# Mutating a minibinder against a bacterial VOC domain-containing protein

Target sequence: MAELKHLNITVKDTAATAEMLCDLFGWKIRWEGASIFDGHSVHVGSPTTYLALYSPPTDTDTAAESYHRRAGLNHVGITVDDLDATEAKVKGHGYVPNSHQNYEPGRRFYFDDENGIEFEVVSYS

Starting binder sequence: SMNYEEMTIEELELAIDSLDDVIPEAGVALGEHIESGEATESMKKNFSNLLAEHADAKAILAAKKAQ

Predicted complex (target, then binder):
Amino acid sequence: MAELKHLNITVKDTAATAEMLCDLFGWKIRWEGASIFDGHSVHVGSPTTYLALYSPPTDTDTAAESYHRRAGLNHVGITVDDLDATEAKVKGHGYVPNSHQNYEPGRRFYFDDENGIEFEVVSYS
Amino acid sequence: SMNYEEMTIEELELAIDSLDDVIPEAGVALGEHIESGEATESMKKNFSNLLAEHADAKAILAAKKAQ
């Protein structure tokens, strides 16, 4: 069976984004180091799936609007056990939770990070 | 930088799994730059360090599994 192993995403600051993801989702840094094109990478995730965060040595453009662009990343869906506790941490990082939905199955909210990545946070507990 | 000596067996296995993804990507990129004449000393050093890091992590894992 083929499995989704990782996504590779350009971010402004690999360490800052990795730290946020570890705090919000209980993820771990699997590896970090110098990367292609003189950039830097951090691999952060669970034992089975991870985000490969990449930052080039130069400034990057802000994320383009994605819903009307082919190959756009519309959101990253993350399952958590305790949605309210996760939401409190999201607010503690200065992000603004939105689009709360409690219709079956599960409960969820969304937030955007400083890179323009939209996270869908969902609990089925 | 990673401190492989202080990692558990599980942590080492995940670091090595990540390095197994990183090393081919870096090798292809370096090879393309060598072919075009655009390879920098930084690229060569980074790739050499990745290979050394990978070898170190594997040796430490093998030692911990032998205990």

Every structure and binding outcome described here is a computational prediction, not a measurement.

## 1. M43->E

Binder M43, in helix 2, only grazes target F37 and D38. Glutamate here brings a predicted gain and is carried forward as the baseline, the best design so far. E43 makes only marginal contact with D38, so the contacts do not explain the improvement.

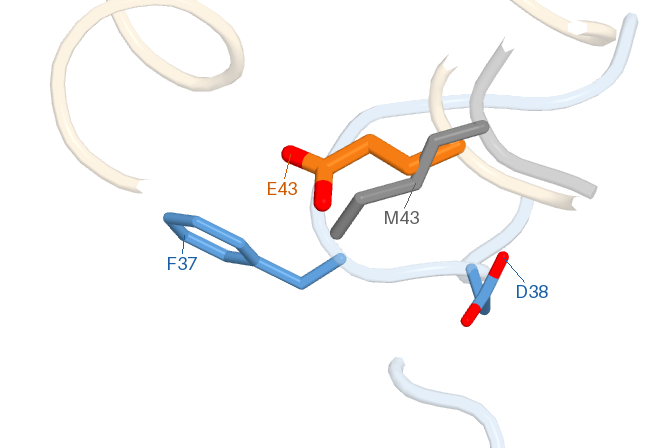
M43->E beside target F37 and D38, with the old side chain gray, the new one orange and target residues blue. Only one of the repeated predictions is pictured each time, with dashes for its possible hydrogen bonds; the text counts only contacts that most of the models share.

## 2. A29->F

Binder A29, in helix 1, packs against target I36 and F37. The mutation is predicted to be severely damaging, and the baseline stands. No reliable binding pose emerges, perhaps because a phenyl ring cannot fit where a methyl group sits.

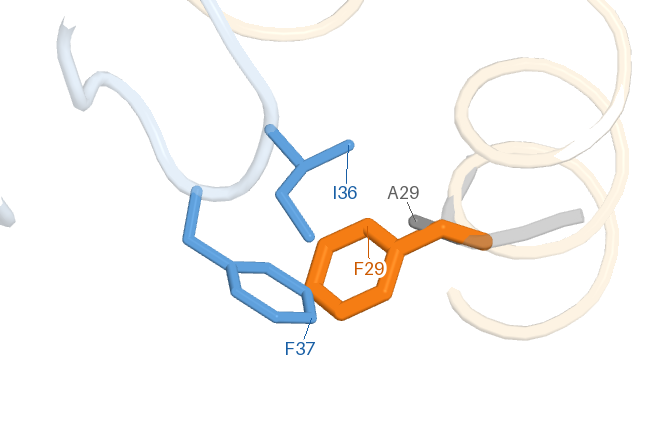
A29->F, overlaid on the baseline pose, near target I36 and F37.

## 3. L14->T

In helix 1, binder L14 rests against target R30 and P47. Predicted affinity is higher with threonine, which joins E43 in the baseline. T14 keeps only the R30 contact, while binder E43 now lies near the like-charged target D38. A small polar residue may suit the surroundings of the arginine better than leucine does.

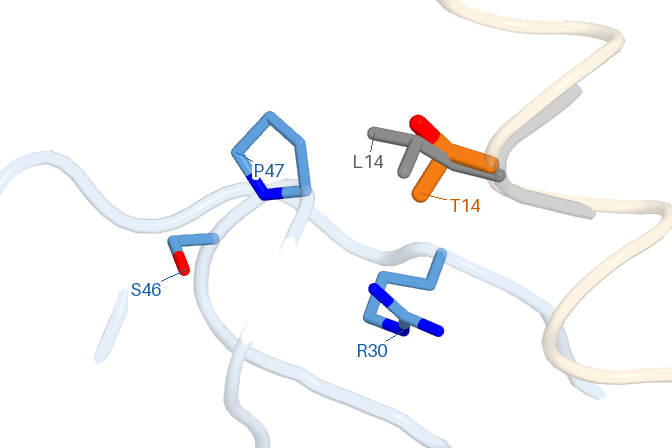
L14->T with target R30, S46 and P47.

## 4. D17->E/A29->V/E53->Q

Binder D17 forms salt bridges with target K5 and R30, A29 touches target I36 and F37, and E53 hydrogen-bonds to target W31. The combination gives a large predicted loss and is dropped.

Q53 retains the hydrogen bond, and E17 still pairs with R30 but merely packs against K5. V29 has no stable contact, and binder H33 leaves F37. Both ends of the helix 1 interface seem to loosen, though no single mutation can be blamed.

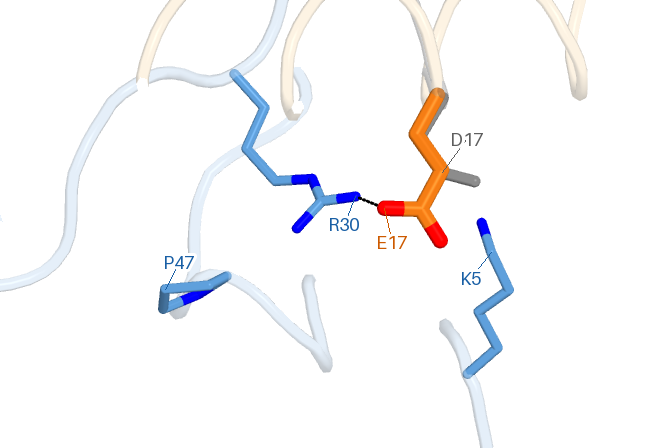
D17->E with target K5, R30 and P47.

## 5. A29->F

Phenylalanine again replaces the binder alanine that meets target I36 and F37, now with T14 present. The mutant is computed to be strongly unfavorable and is discarded. The binder adopts another pose, with F29 against target G92 and H93, which suggests that the original site cannot house the ring.

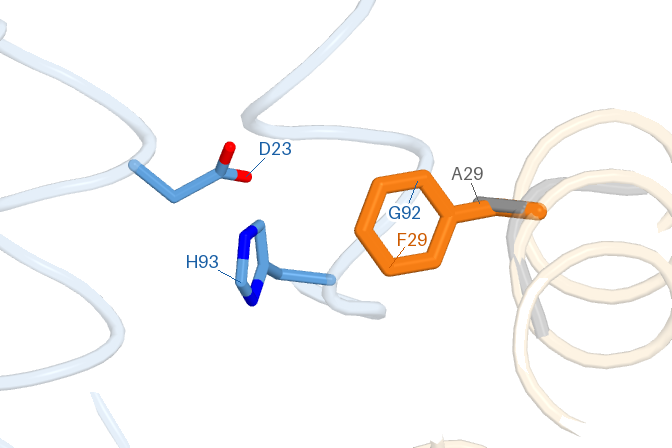
A29->F near target D23, G92 and H93, with the baseline binder overlaid on the mutant's pose.

## 6. T14->H/D17->N/L19->V

Binder T14 contacts target R30, D17 pairs with target K5 and R30, and L19 lies against target W31. These mutations are expected to reduce affinity sharply, so none is kept. The model finds no dependable pose. Removing the charge of D17 is a plausible cause, but the three effects cannot be separated.

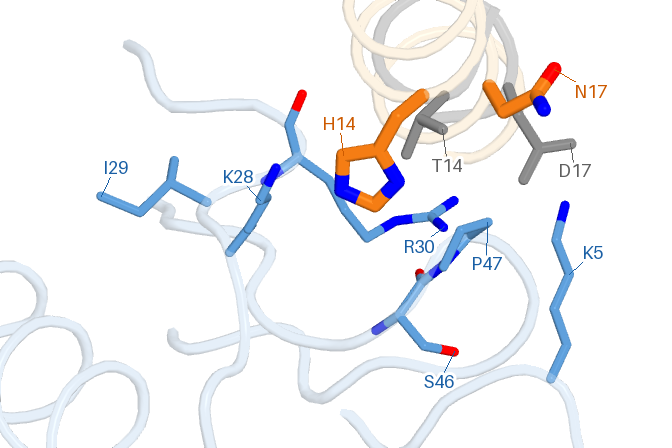
T14->H and D17->N, overlaid on the baseline pose, near target K5, R30 and P47.

## 7. A26->M

Binder A26, in helix 1, lightly brushes target I36. A large predicted loss follows, leaving the baseline unchanged. The complex has no well-defined pose, possibly because the longer side chain lacks room among its present neighbors.

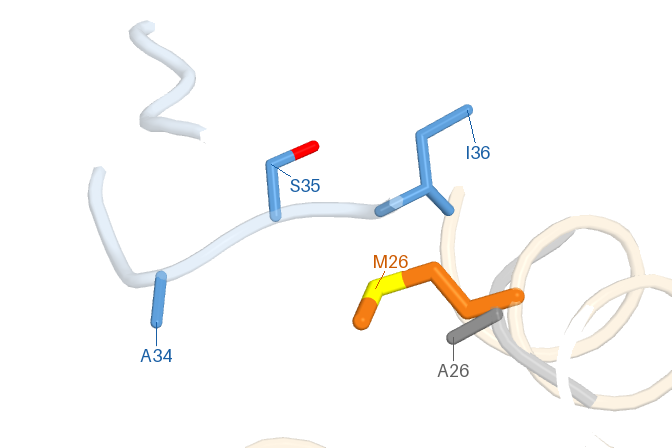
A26->M, overlaid on the baseline pose, near target A34, S35 and I36.

## 8. E43->K

Binder E43 sits close to another acid, target D38. Lysine is predicted to be highly damaging and is rejected. Although it could in principle form a salt bridge, no convincing pose results. Simple charge pairing does not account for this position.

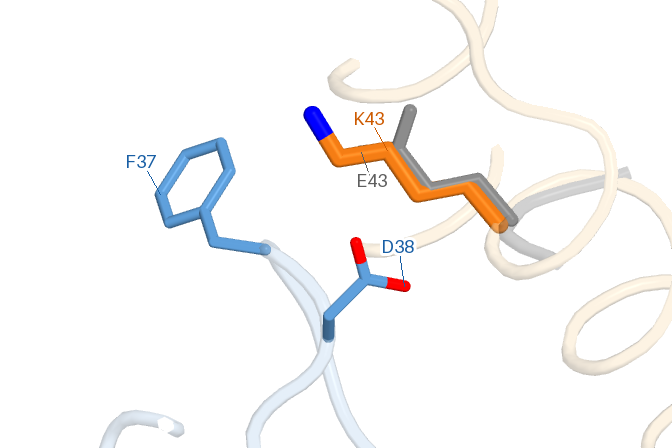
E43->K, overlaid on the baseline pose, near target F37 and D38.

## 9. A15->F

Binder A15, in helix 1, has slight contact with target R30. Predicted affinity is much lower with phenylalanine, so alanine stays. F15 reaches target W31, and binder E10 meets target P47. However, binder M2 loses W31, and binder A29 and H33 lose target F37. The ring probably shifts the binder, making local contacts at the expense of distant ones.

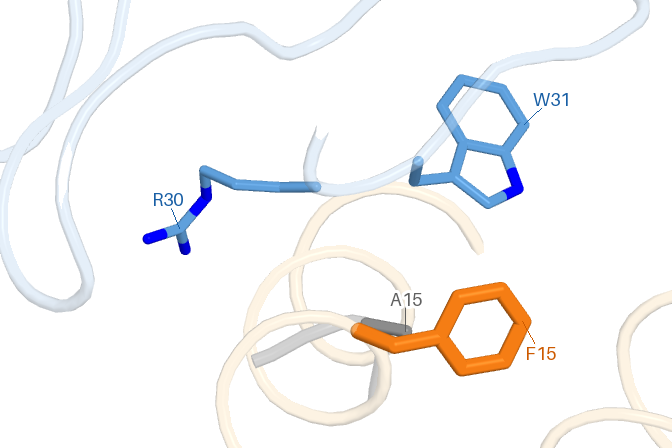
A15->F with target R30 and W31.

## 10. D17->E/S18->D/L19->M

Binder D17 bridges to target K5 and R30. S18 hydrogen-bonds to target R30 and H43 and packs against W31 and H43, while L19 also touches W31. The mutant is computed to be unfavorable and is not retained.

D18 forms a salt bridge with R30 and keeps the H43 bond, M19 stays on W31, and binder N46 gains a bond to target D38. Yet E17 gives up its salt bridges, binder D21 loses its hydrogen bond to target Y50, and binder E25 leaves target I36. The new interactions apparently fail to repay these losses.

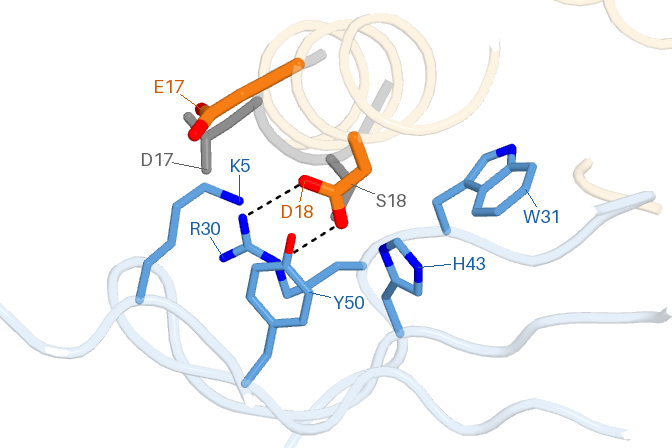
S18->D and D17->E with target K5, R30, W31, H43 and Y50.

## 11. E25->K

Binder E25, in helix 1, packs against target I36. Reversing its charge gives a severe predicted loss, and glutamate remains. The mutant has no trustworthy pose. Lysine could also offer methylene groups to I36, so charge may matter, although the contacts do not show why.

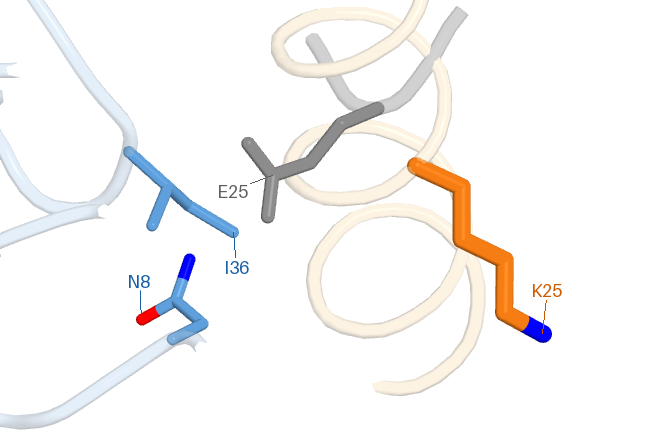
E25->K with target N8 and I36.

## 12. E43->W

Tryptophan removes the binder's negative charge next to target D38. It is expected to reduce affinity greatly, and the baseline holds. No clear pose is found. Since methionine permits docking here, the rigid bulk of the indole is a likelier problem than the missing charge.

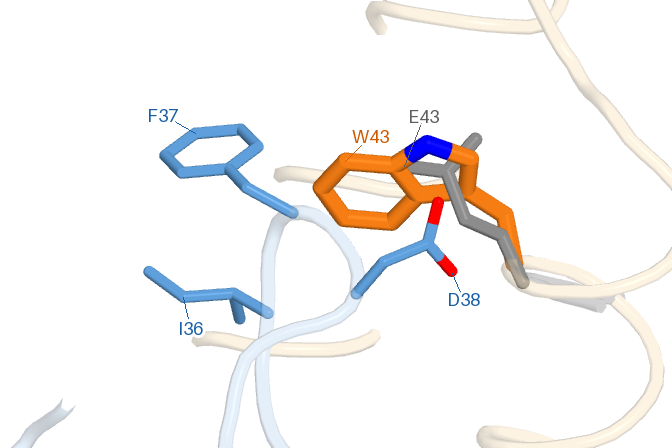
E43->W, overlaid on the baseline pose, near target I36, F37 and D38.

## 13. E10->D/V22->S/A26->M

Along helix 1, binder E10 grazes target P47, V22 packs against target W31, and A26 just reaches target I36. Together the mutations are predicted to be advantageous, and all three enter the baseline.

D10 has no persistent contact, S22 stays against W31, and M26 packs against target S35. Binder N46 also gains a hydrogen bond to target D38. Methionine alone gives a large predicted loss in mutant 7, so context matters. Position 22 lies one helical turn away, and shrinking it may make room for M26.

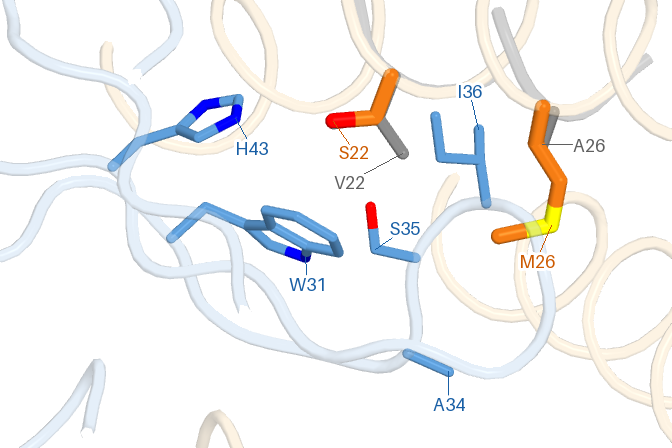
V22->S and A26->M with target W31, A34, S35, I36 and H43.

## 14. L19->H/M26->V/A29->D

Binder L19, M26 and A29 rest on target W31, S35 and the I36–F37 pair, respectively. Predicted affinity is far lower, and the mutant is set aside. It yields no reliable pose. Placing polar groups against hydrophobic residues could be responsible, as could shortening residue 26.

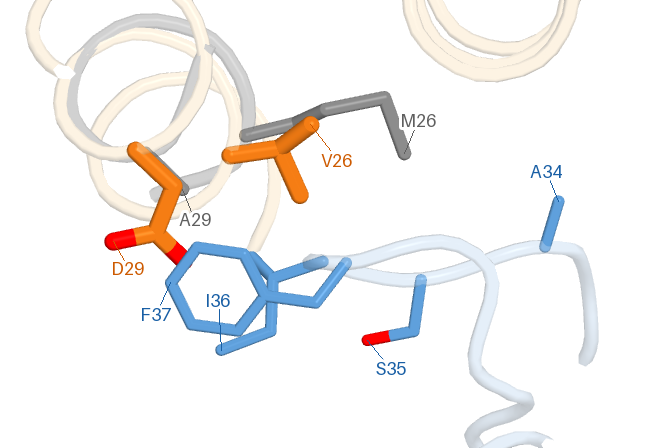
M26->V and A29->D, overlaid on the baseline pose, near target S35, I36 and F37.

## 15. E43->D

This mutation shortens the binder acid beside target D38 by one methylene. The result is a predicted loss, so E43 is kept. D43 remains near the like charge, and binder T40 loses its hydrogen bond to D38. The shorter side chain may hold its carboxylate where it disturbs that bond.

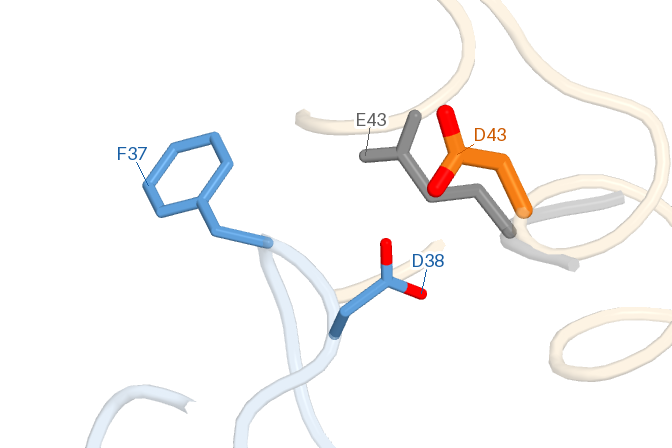
E43->D with target F37 and D38.

## 16. T14->Y

Binder T14 lies against target R30. Tyrosine is computed to be very unfavorable and is not adopted. Aromatic rings can stack on arginine, but no dependable pose appears, perhaps because this ring is too large for the site.

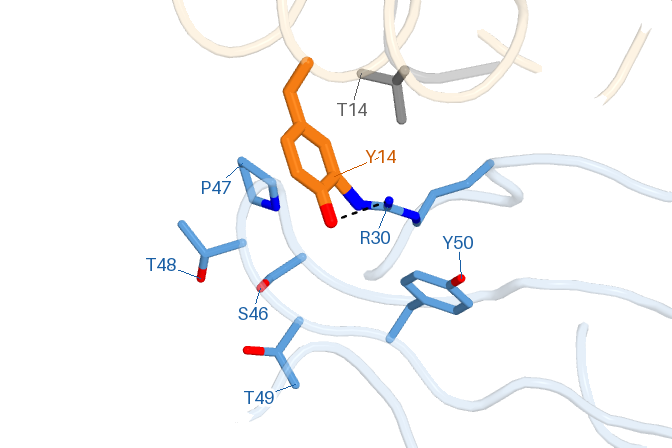
T14->Y with target R30, S46, P47 and Y50.

## 17. T14->V

Valine keeps the shape of the binder threonine touching target R30 but swaps its hydroxyl for a methyl. The mutation is predicted to be severely damaging, and T14 stays. The pose becomes uncertain, suggesting that the hydroxyl matters. Leucine permits docking in earlier designs, however, so polarity is not the whole explanation.

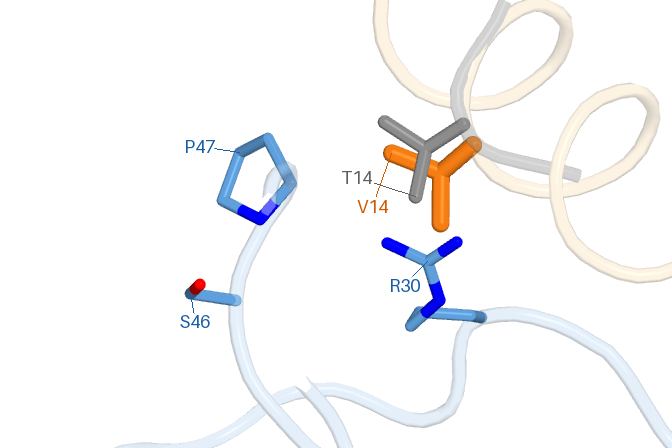
T14->V, overlaid on the baseline pose, near target R30, S46 and P47.

## 18. A29->L/S42->I/E53->V

Binder A29 packs against target I36 and F37, while in helix 2, S42 and E53 hydrogen-bond to target D38 and W31, respectively. The set is expected to reduce affinity substantially and is discarded. No credible pose remains. Crowding at position 29 and the removal of hydrogen-bonding groups could each contribute.

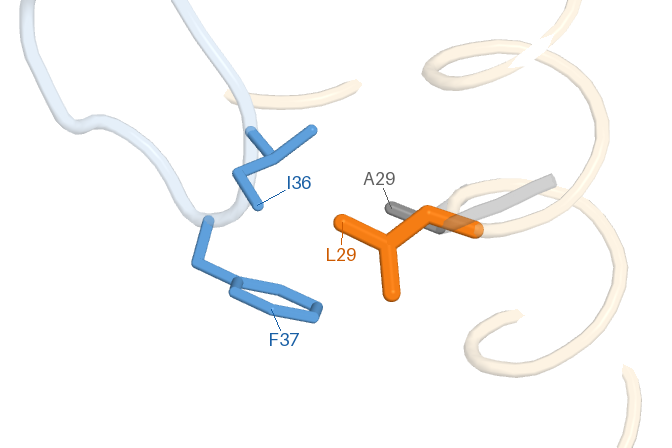
A29->L, overlaid on the baseline pose, near target I36 and F37.

## 19. S22->V

Binder S22 contacts target W31, and this mutation restores the starting valine while leaving D10 and M26. A large predicted loss results, so serine is retained. As in mutant 7, combining V22 with M26 gives no reliable pose. This supports the inference that M26 needs the smaller neighbor, though serine is never tested without M26.

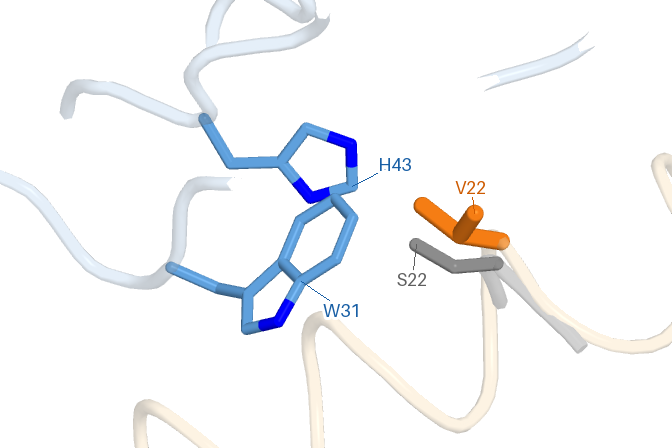
S22->V, overlaid on the baseline pose, near target W31 and H43.

## What the target asks of a binder

The best design is mutant 13, which carries E10->D/L14->T/V22->S/A26->M/M43->E. Its interface is modelled with confidence, and its predicted affinity is much higher than that of the starting binder.

Final binder sequence: SMNYEEMTIDELETAIDSLDDSIPEMGVALGEHIESGEATESEKKNFSNLLAEHADAKAILAAKKAQ

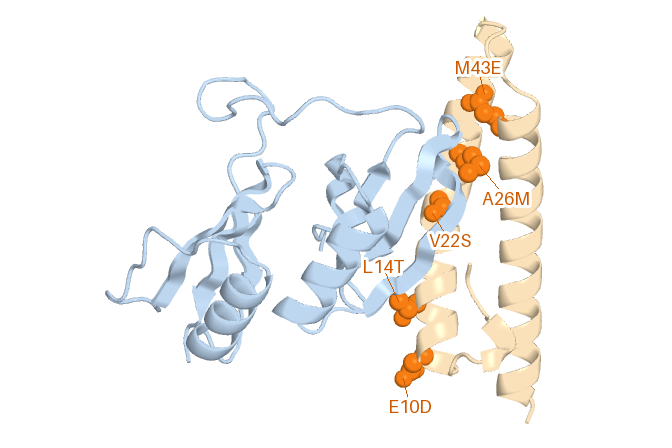
The final complex, with the target pale blue, the binder pale orange and side chains that differ from the start as orange spheres.

The predictions favor a polar network on helix 1. Binder D17 pairs with target K5 and R30, D21 engages K5 and Y50, S18 hydrogen-bonds to R30 and H43, and threonine is preferred at position 14. Target W31 anchors the center, packed by binder M2, S18, L19, S22 and L50 and hydrogen-bonded by E53. Many of these roles are inferred from contacts or combined mutations alone.

Farther along, the models favor binder S22 together with M26, which reaches target S35. Binder E25, a small A29 and H33 cover target I36 and F37. Target D38 takes hydrogen bonds from binder T40, S42 and N46, and glutamate is the best residue tried at binder position 43 despite the like charge.

The predictions disfavor aromatic bulk at binder positions 14, 15, 29 and 43, lysine at 25 or 43, valine at 14, aspartate at 43, and V22 alongside M26. Overall, they favor side chains that preserve contacts along the whole interface over those that add one local interaction.